Fitting a nanobody to an antibiotic biosynthesis monooxygenase

A lysine projects from a helix of the target, an antibiotic biosynthesis monooxygenase from Glycomycetaceae, and the starting nanobody surrounds it with aromatic rings and acidic side chains.

The target sequence is: MLVVYRFAVSEGEADTFSRDAEGALGALASCDGYLRGGLGRAVDDFSDGDDTAWMLWTEWNGVGSYRRALSNFQVKMATPLLSRALPEASGFEVLAECEPGAEPVRTDSDRTADPDEARREAAR

The starting nanobody is: QVQLVETGGGLVQPGGSLRLSCAASGFTFSDSWMGWARQVPGKGLEWVSYINTDGDTYYQDSVKGRFTISRDNAKSTVYLQMNSLKPEDTAVYYCATDRFDEALFRDELSWGQGTQVTVSS

A model of the two together, with the target as the first chain:
């Protein structure tokens, strides 16, 4: 389970936003089922806008873990920041993963075992 | 449609007390976290307090011990009792609810219109 929050952040807000976003990331990272995450800012400056794109991303072992994390008190304290995210879909099912130098491995999303059972087992 | 209506703001002297109320409709109140945030002049928006569905309460450090959040599920109303008020508590106070948005797949806040609290001599 991948969750992506995207933000438009002005240069004057950048230091405050970064500090608050790190706090939000730490709160999410304290929750059961959190795998990894990060905070990023757009590397190019080709935009003519006043704002720079920022991204906070997290990975979870399942939808249930993410949804339970949203009820955690420290995560609730971060909700004013997280609610500033652009109105775009944030939750993504991970359909494939690839380790360095390996072949891609497809992931089923909690479906029952099917004709591809052997392929998923081989990826383990 | 979510509706949140705050009342109980006003002008009060330092050391005084106020009780804010927020009447809620358009959602299952008992299944939602409720909270208060404030817009402090020159500082932007900051959270003040939350109360969860089990009645557990949470406070920003600057108000802990002075403010008390409570809820009445039968009246779909959340309260903020503010005691020992200080000039720095001067702000527009907003009621908020926190609910999961299925389309965006994240928690989204809904806000009331706010009520002014002014603490001045």

Numbering runs sequentially along each chain and follows no antibody scheme. The lysine is target Lys76, with the hydrophobic Leu70, Phe73 and Met77 nearby. The nanobody's CDR3 loop reaches across this helical surface to the target loop running from Ala85 to Gly91.

Each step makes one or more mutations in the reference, meaning the best nanobody so far. All structures and changes in binding described here are computed, and none has been checked by experiment.

What does Tyr50→His do in CDR2? The modelled interaction gets much weaker. Tyr50 rests against target Lys76 in the reference, whereas the variant cannot be placed on the target with confidence. Histidine is smaller and more polar, and may be a poor match for the hydrophobic residues around the lysine.

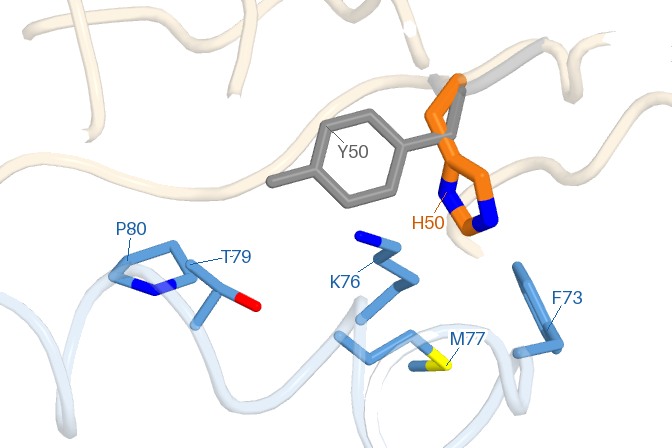
Tyr50→His is overlaid on the reference pose near target Phe73, Lys76 and Met77, with the old side chain gray, the new one orange and target residues blue. These views use one predicted model apiece and draw its polar contacts as dashes; some don't hold up in repeat predictions, and the text doesn't count them.

How does Glu102→Val fare in CDR3? It is expected to hurt. Glu102 forms a salt bridge with target Arg67, while the short, uncharged valine finds no lasting partner. Binder Leu109 also loses its contact with target Thr79, but the missing charge pair is the simplest explanation.

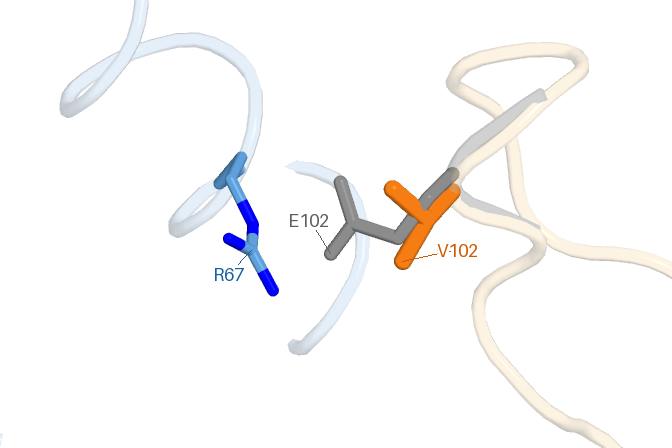
Glu102→Val is shown beside target Arg67.

What about Asp31→Ser + Asp98→Phe, in CDR1 and CDR3? The pair is inferior by the score. Asp31 has no steady contact with the target, but Asp98 lies against target Lys76 and forms a salt bridge that phenylalanine cannot make. The variant's pose is uncertain, and the two effects cannot be separated here.

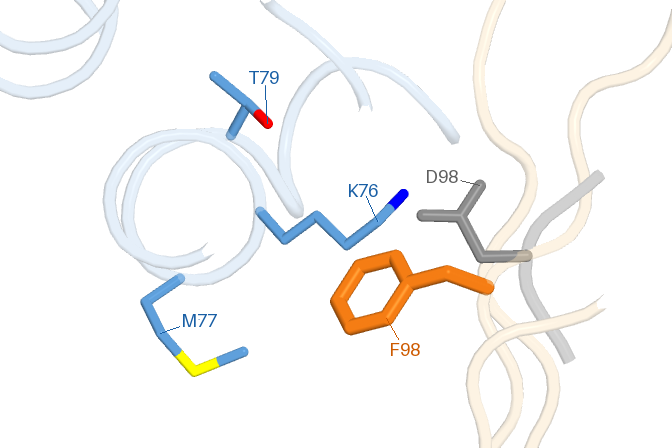
Asp98→Phe is shown with target Lys76, Met77 and Thr79.

Which way does the prediction move with Tyr59→Leu + Asp107→Leu? The modelled interaction gets stronger, and both mutations enter the reference. In CDR2, Tyr59 only grazes target Phe73, and its replacement makes no steady contact. In CDR3, Asp107 touches target Leu70 and pairs with Lys76, while Leu107 gives up the salt bridge and stays against Leu70. A hydrophobic partner for that leucine may be worth more than the charge pair, although neither mutation is tested alone.

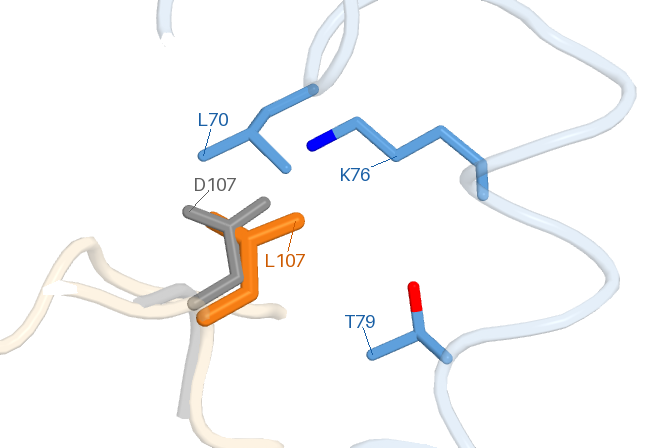
Asp107→Leu is shown with target Leu70, Lys76 and Thr79.

On this new reference, what does Asp98→Phe do by itself? The variant is expected to be a much weaker binder. It gives up the aspartate's salt bridge to target Lys76, and no reliable pose emerges to show the ring gaining anything in return. In these surroundings, the exchange appears to go uncompensated.

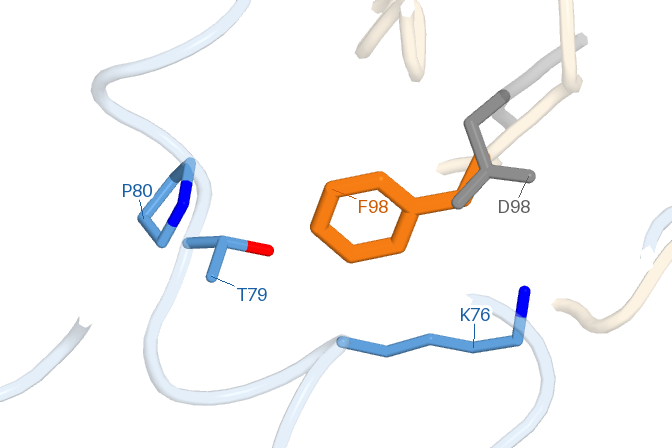
Asp98→Phe is shown near target Lys76, Thr79 and Pro80.

What follows from Phe100→Leu + Glu108→Thr, both in CDR3? Together they are expected to hurt badly. Phe100 lies against target Arg67 and Leu70, while Glu108 merely brushes target Ser83. The ring has more contact to lose, but with two mutations and no trustworthy pose, this step cannot assign the blame.

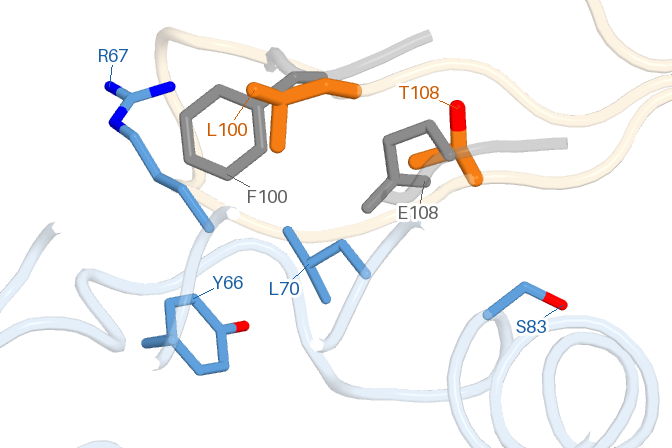
Phe100→Leu + Glu108→Thr is shown with target Tyr66, Arg67, Leu70 and Ser83.

Back in CDR2, how does Tyr50→Leu compare? It is superior by the score and is carried forward. In the current reference, Tyr50 only skims target Phe73 and Lys76, whereas leucine settles against Phe73. Binder Asn52 and Asp56 now meet that ring too, and framework Trp47 gains a hydrogen bond to the backbone of target Met77. A compact hydrophobic side chain seems to let this whole face sit closer. Histidine is also smaller than tyrosine, so size alone is unlikely to be the reason.

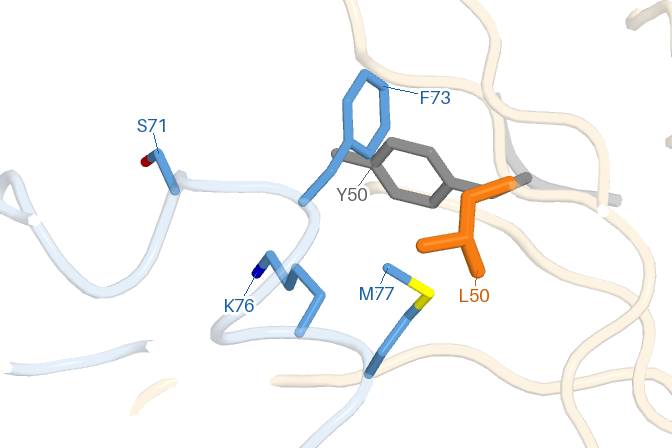
Tyr50→Leu is shown with target Ser71, Phe73, Lys76 and Met77.

What happens with Phe105→Leu in CDR3? The modelled interaction gets weaker. The phenylalanine nestles among target Met1, Val63, Tyr66, Arg67 and Gly91. Leucine keeps the hydrogen bond from its backbone to Tyr66 but packs only against Gly91, which suggests that it underfills the pocket. Binder Trp47 also loses its hydrogen bond to target Met77, and binder Asp98 its packing against Lys76.

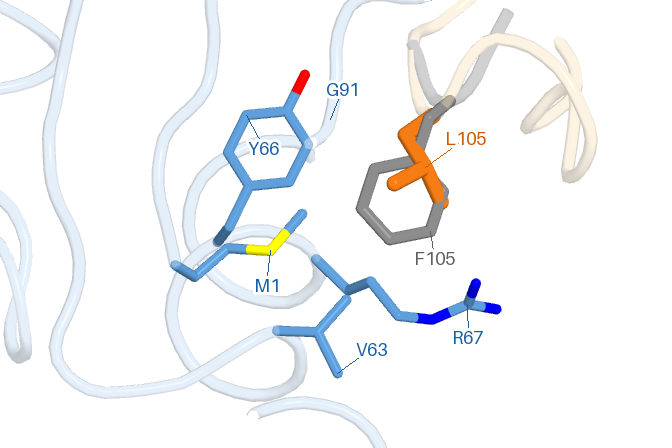
Phe105→Leu is shown among target Met1, Val63, Tyr66, Arg67 and Gly91.

And Phe100→Leu alone? It is far inferior by the score, again without a dependable pose. The loss therefore does not require a mutation at binder position 108. A broad, flat ring probably covers target Arg67 and Leu70 in a way that a branched leucine cannot.

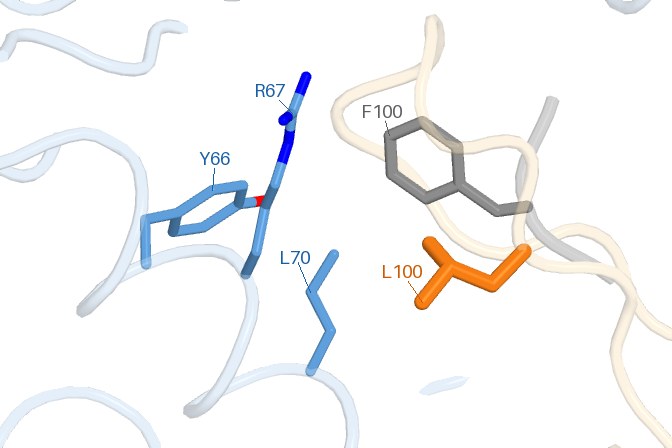
Phe100→Leu is shown with target Tyr66, Arg67 and Leu70.

What does Asp98→Phe do to the present reference? It is expected to help, and it is kept. The salt bridge to target Lys76 disappears, but the ring lies against both Lys76 and Thr79, plausibly using the hydrocarbon stretch of the lysine side chain. The only sequence difference from the previous attempt is Leu50 in the binder. That leucine may seat the nanobody so that the ring has room, which would explain why the same mutation fares poorly in both designs that retain Tyr50.

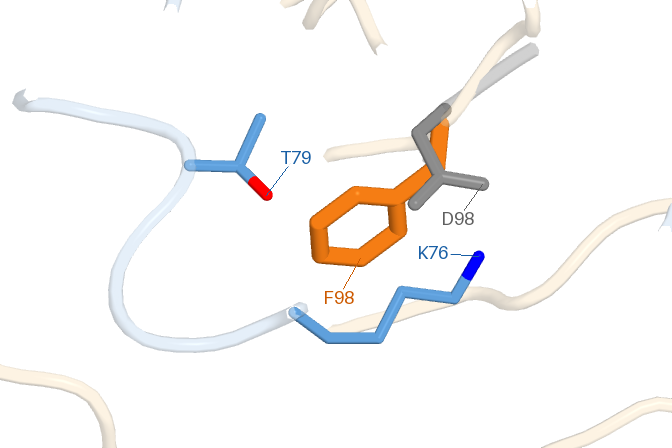
Asp98→Phe is shown beside target Lys76 and Thr79.

How does the design respond to Arg106→Gly in CDR3? The modelled interaction gets far weaker. Arg106 rests on target Tyr5 and Ala85, and forms hydrogen bonds with Ser90 and the backbone of Ala85, Leu86 and Glu88. Glycine has no side chain to supply that network and may also loosen CDR3. The variant has no well-defined position on the target.

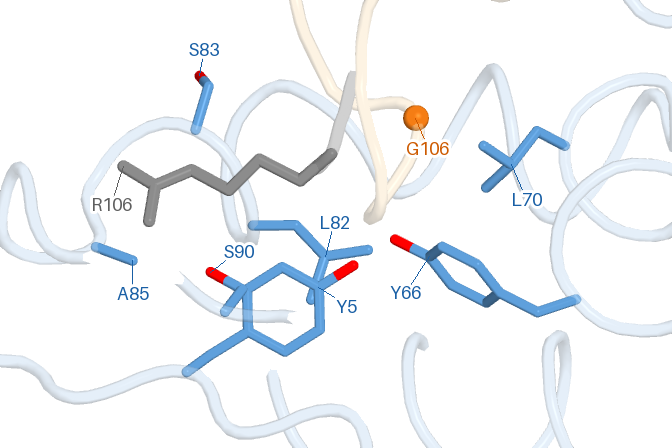
Arg106→Gly is overlaid on the reference pose near target Tyr5, Ala85 and Ser90.

What comes of Trp33→Tyr + Arg106→Tyr? This design is expected to be a much weaker binder, and its placement is uncertain. Trp33, in CDR1, spans target Ser71, Phe73 and Lys76, and tyrosine offers less surface. At binder position 106, tyrosine has bulk but lacks arginine's spread of hydrogen bond donors. Either mutation, or both, could be responsible.

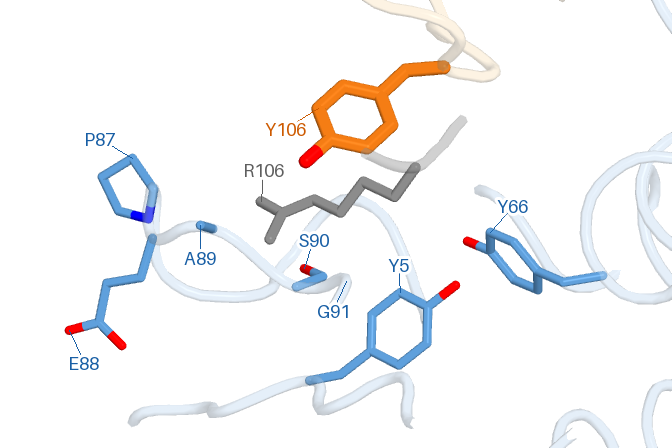
Arg106→Tyr is overlaid on the reference pose near target Tyr5, Tyr66 and the stretch from Pro87 to Gly91.

Where does Asp56→Ser + Leu104→Phe land? It is inferior by the score. In CDR2, Asp56 sits against target Phe73, which serine hardly reaches. In CDR3, Phe104 preserves the leucine's packing against target Pro87 and Glu88 and its backbone hydrogen bonds to Ser90. The contacts thus point toward position 56.

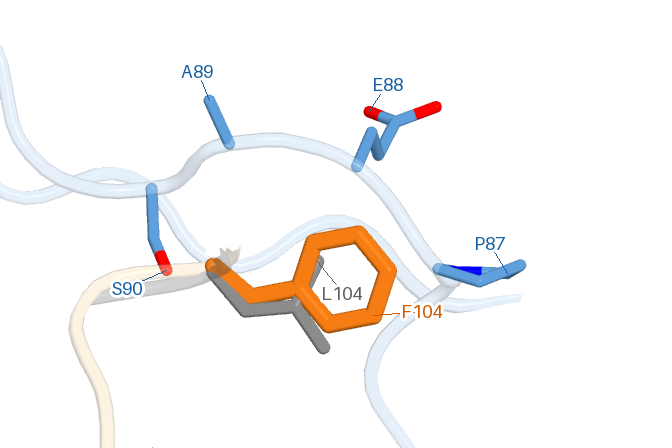
Leu104→Phe is shown with target Pro87, Glu88, Ala89 and Ser90.

What, then, does Leu104→Phe do alone? The modelled interaction is essentially unchanged, and the reference keeps leucine. The same packing and hydrogen bonds persist, as is reasonable for a residue that grips partly through its backbone. This supports the inference that Asp56→Ser causes the loss in the preceding step.

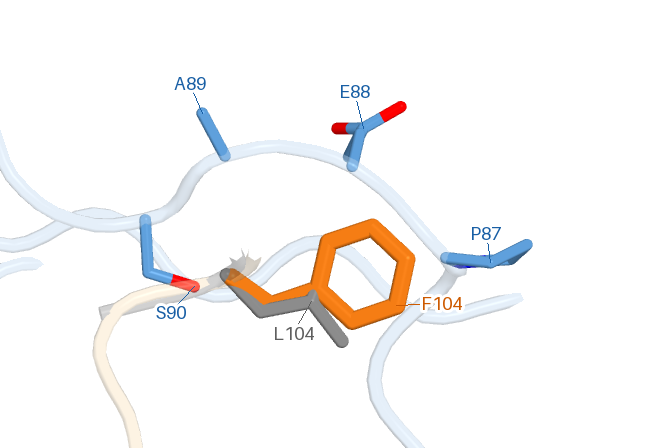
Leu104→Phe is shown along the target loop from Pro87 to Ser90.

How about Trp33→Gln + Phe105→Leu? The combination is expected to hurt greatly. Gln33 touches target Lys76 and forms a hydrogen bond with it, but loses the tryptophan's contacts with Ser71 and Phe73. Leu105 holds on to target Tyr66 while losing Met1, Val63 and Gly91. Binder Leu104 and Arg106 also lose hydrogen bonding to target Ser90. The drop is larger than for Phe105→Leu alone, hinting that Trp33 matters, though the reference has changed in between.

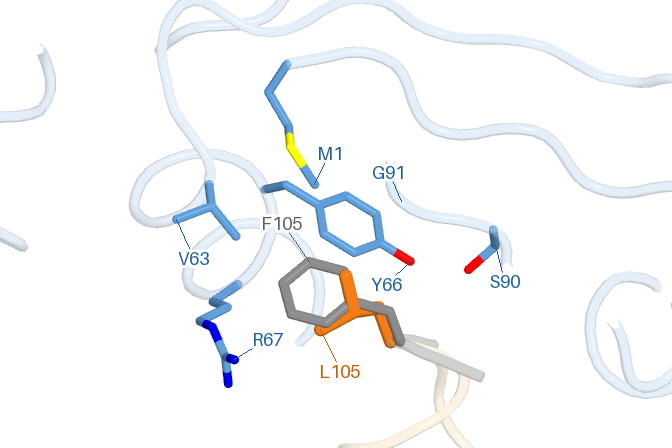
Phe105→Leu is shown with target Met1, Val63, Tyr66, Ser90 and Gly91.

What is the effect of Leu107→Ser in CDR3? The modelled interaction gets much weaker. Serine trades the packing against target Leu70 for a hydrogen bond to Lys76. Binder Trp47, Phe98 and Phe100 also lose touch with target Pro80, Thr79 and Arg67, respectively. Aspartate and serine both engage the lysine from here, yet the designs with leucine do better, suggesting that hydrophobic cover for Leu70 matters more.

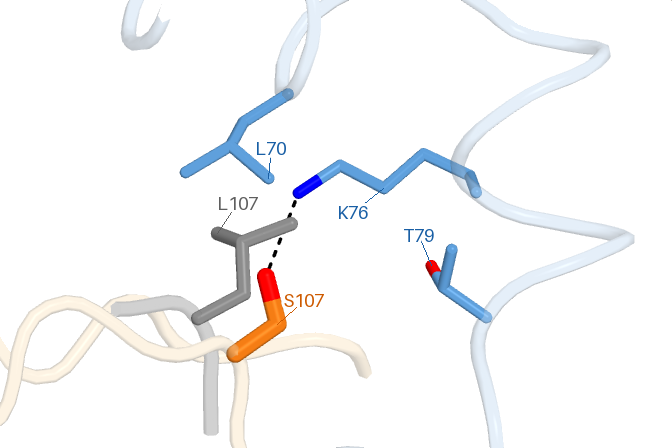
Leu107→Ser is shown with target Leu70, Lys76 and Thr79.

What does Leu109→Glu do, further along CDR3? It is far inferior by the score. Leu109 lies on target Thr79 and Pro80, and the glutamate variant yields no convincing pose. A likely cost is taking a charge out of water and setting it against an uncharged patch.

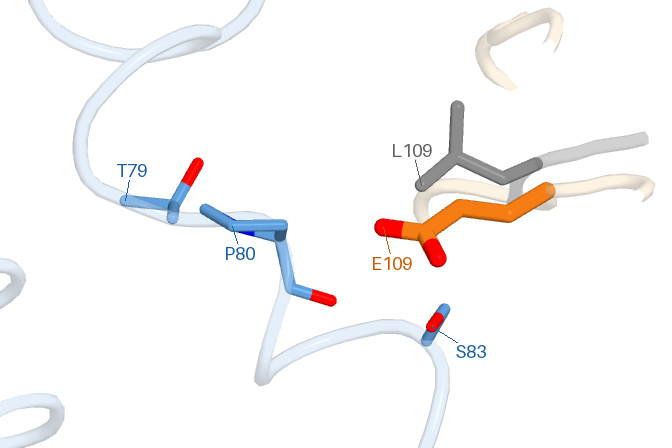
Leu109→Glu is shown near target Thr79, Pro80 and Ser83.

The best design overall carries Tyr50→Leu + Tyr59→Leu + Asp98→Phe + Asp107→Leu. It is expected to be a much stronger binder than the starting nanobody, and its interface is predicted with confidence.

Its sequence is: QVQLVETGGGLVQPGGSLRLSCAASGFTFSDSWMGWARQVPGKGLEWVSLINTDGDTYLQDSVKGRFTISRDNAKSTVYLQMNSLKPEDTAVYYCATFRFDEALFRLELSWGQGTQVTVSS

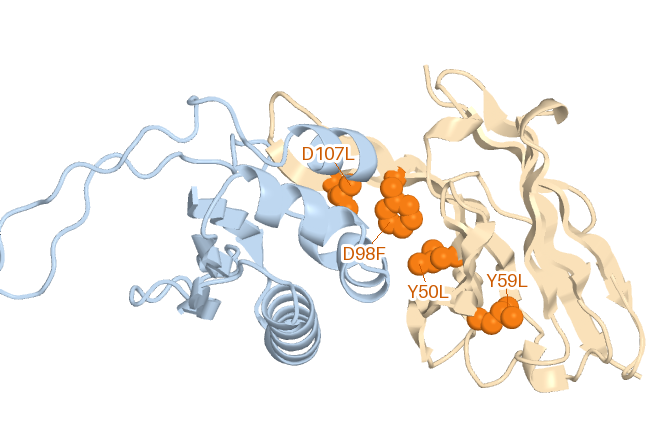
The final complex is shown with the target pale blue, the binder pale orange and the side chains that differ from the start as orange spheres.

Against this target, the predictions favor a largely hydrophobic surface over the helices. On the binder, that means a compact Leu50 against target Phe73 and Met77, Leu107 against Leu70, and Leu109 against Thr79 and Pro80. Trp33 and Phe98 cover target Lys76 without a salt bridge, although Phe98 is favored only once Leu50 is present.

The predictions also favor keeping the binder's aromatic Phe100 and Phe105, the acidic Glu102 opposite target Arg67, and Arg106 with its hydrogen bonds to the target loop. Binder Asp56 is probably worth retaining, while position 104 accepts leucine or phenylalanine. The changes to avoid are shrinking the rings at 100 and 105, replacing Arg106, removing the charge at 102, and putting polar side chains at 50, 107 or 109.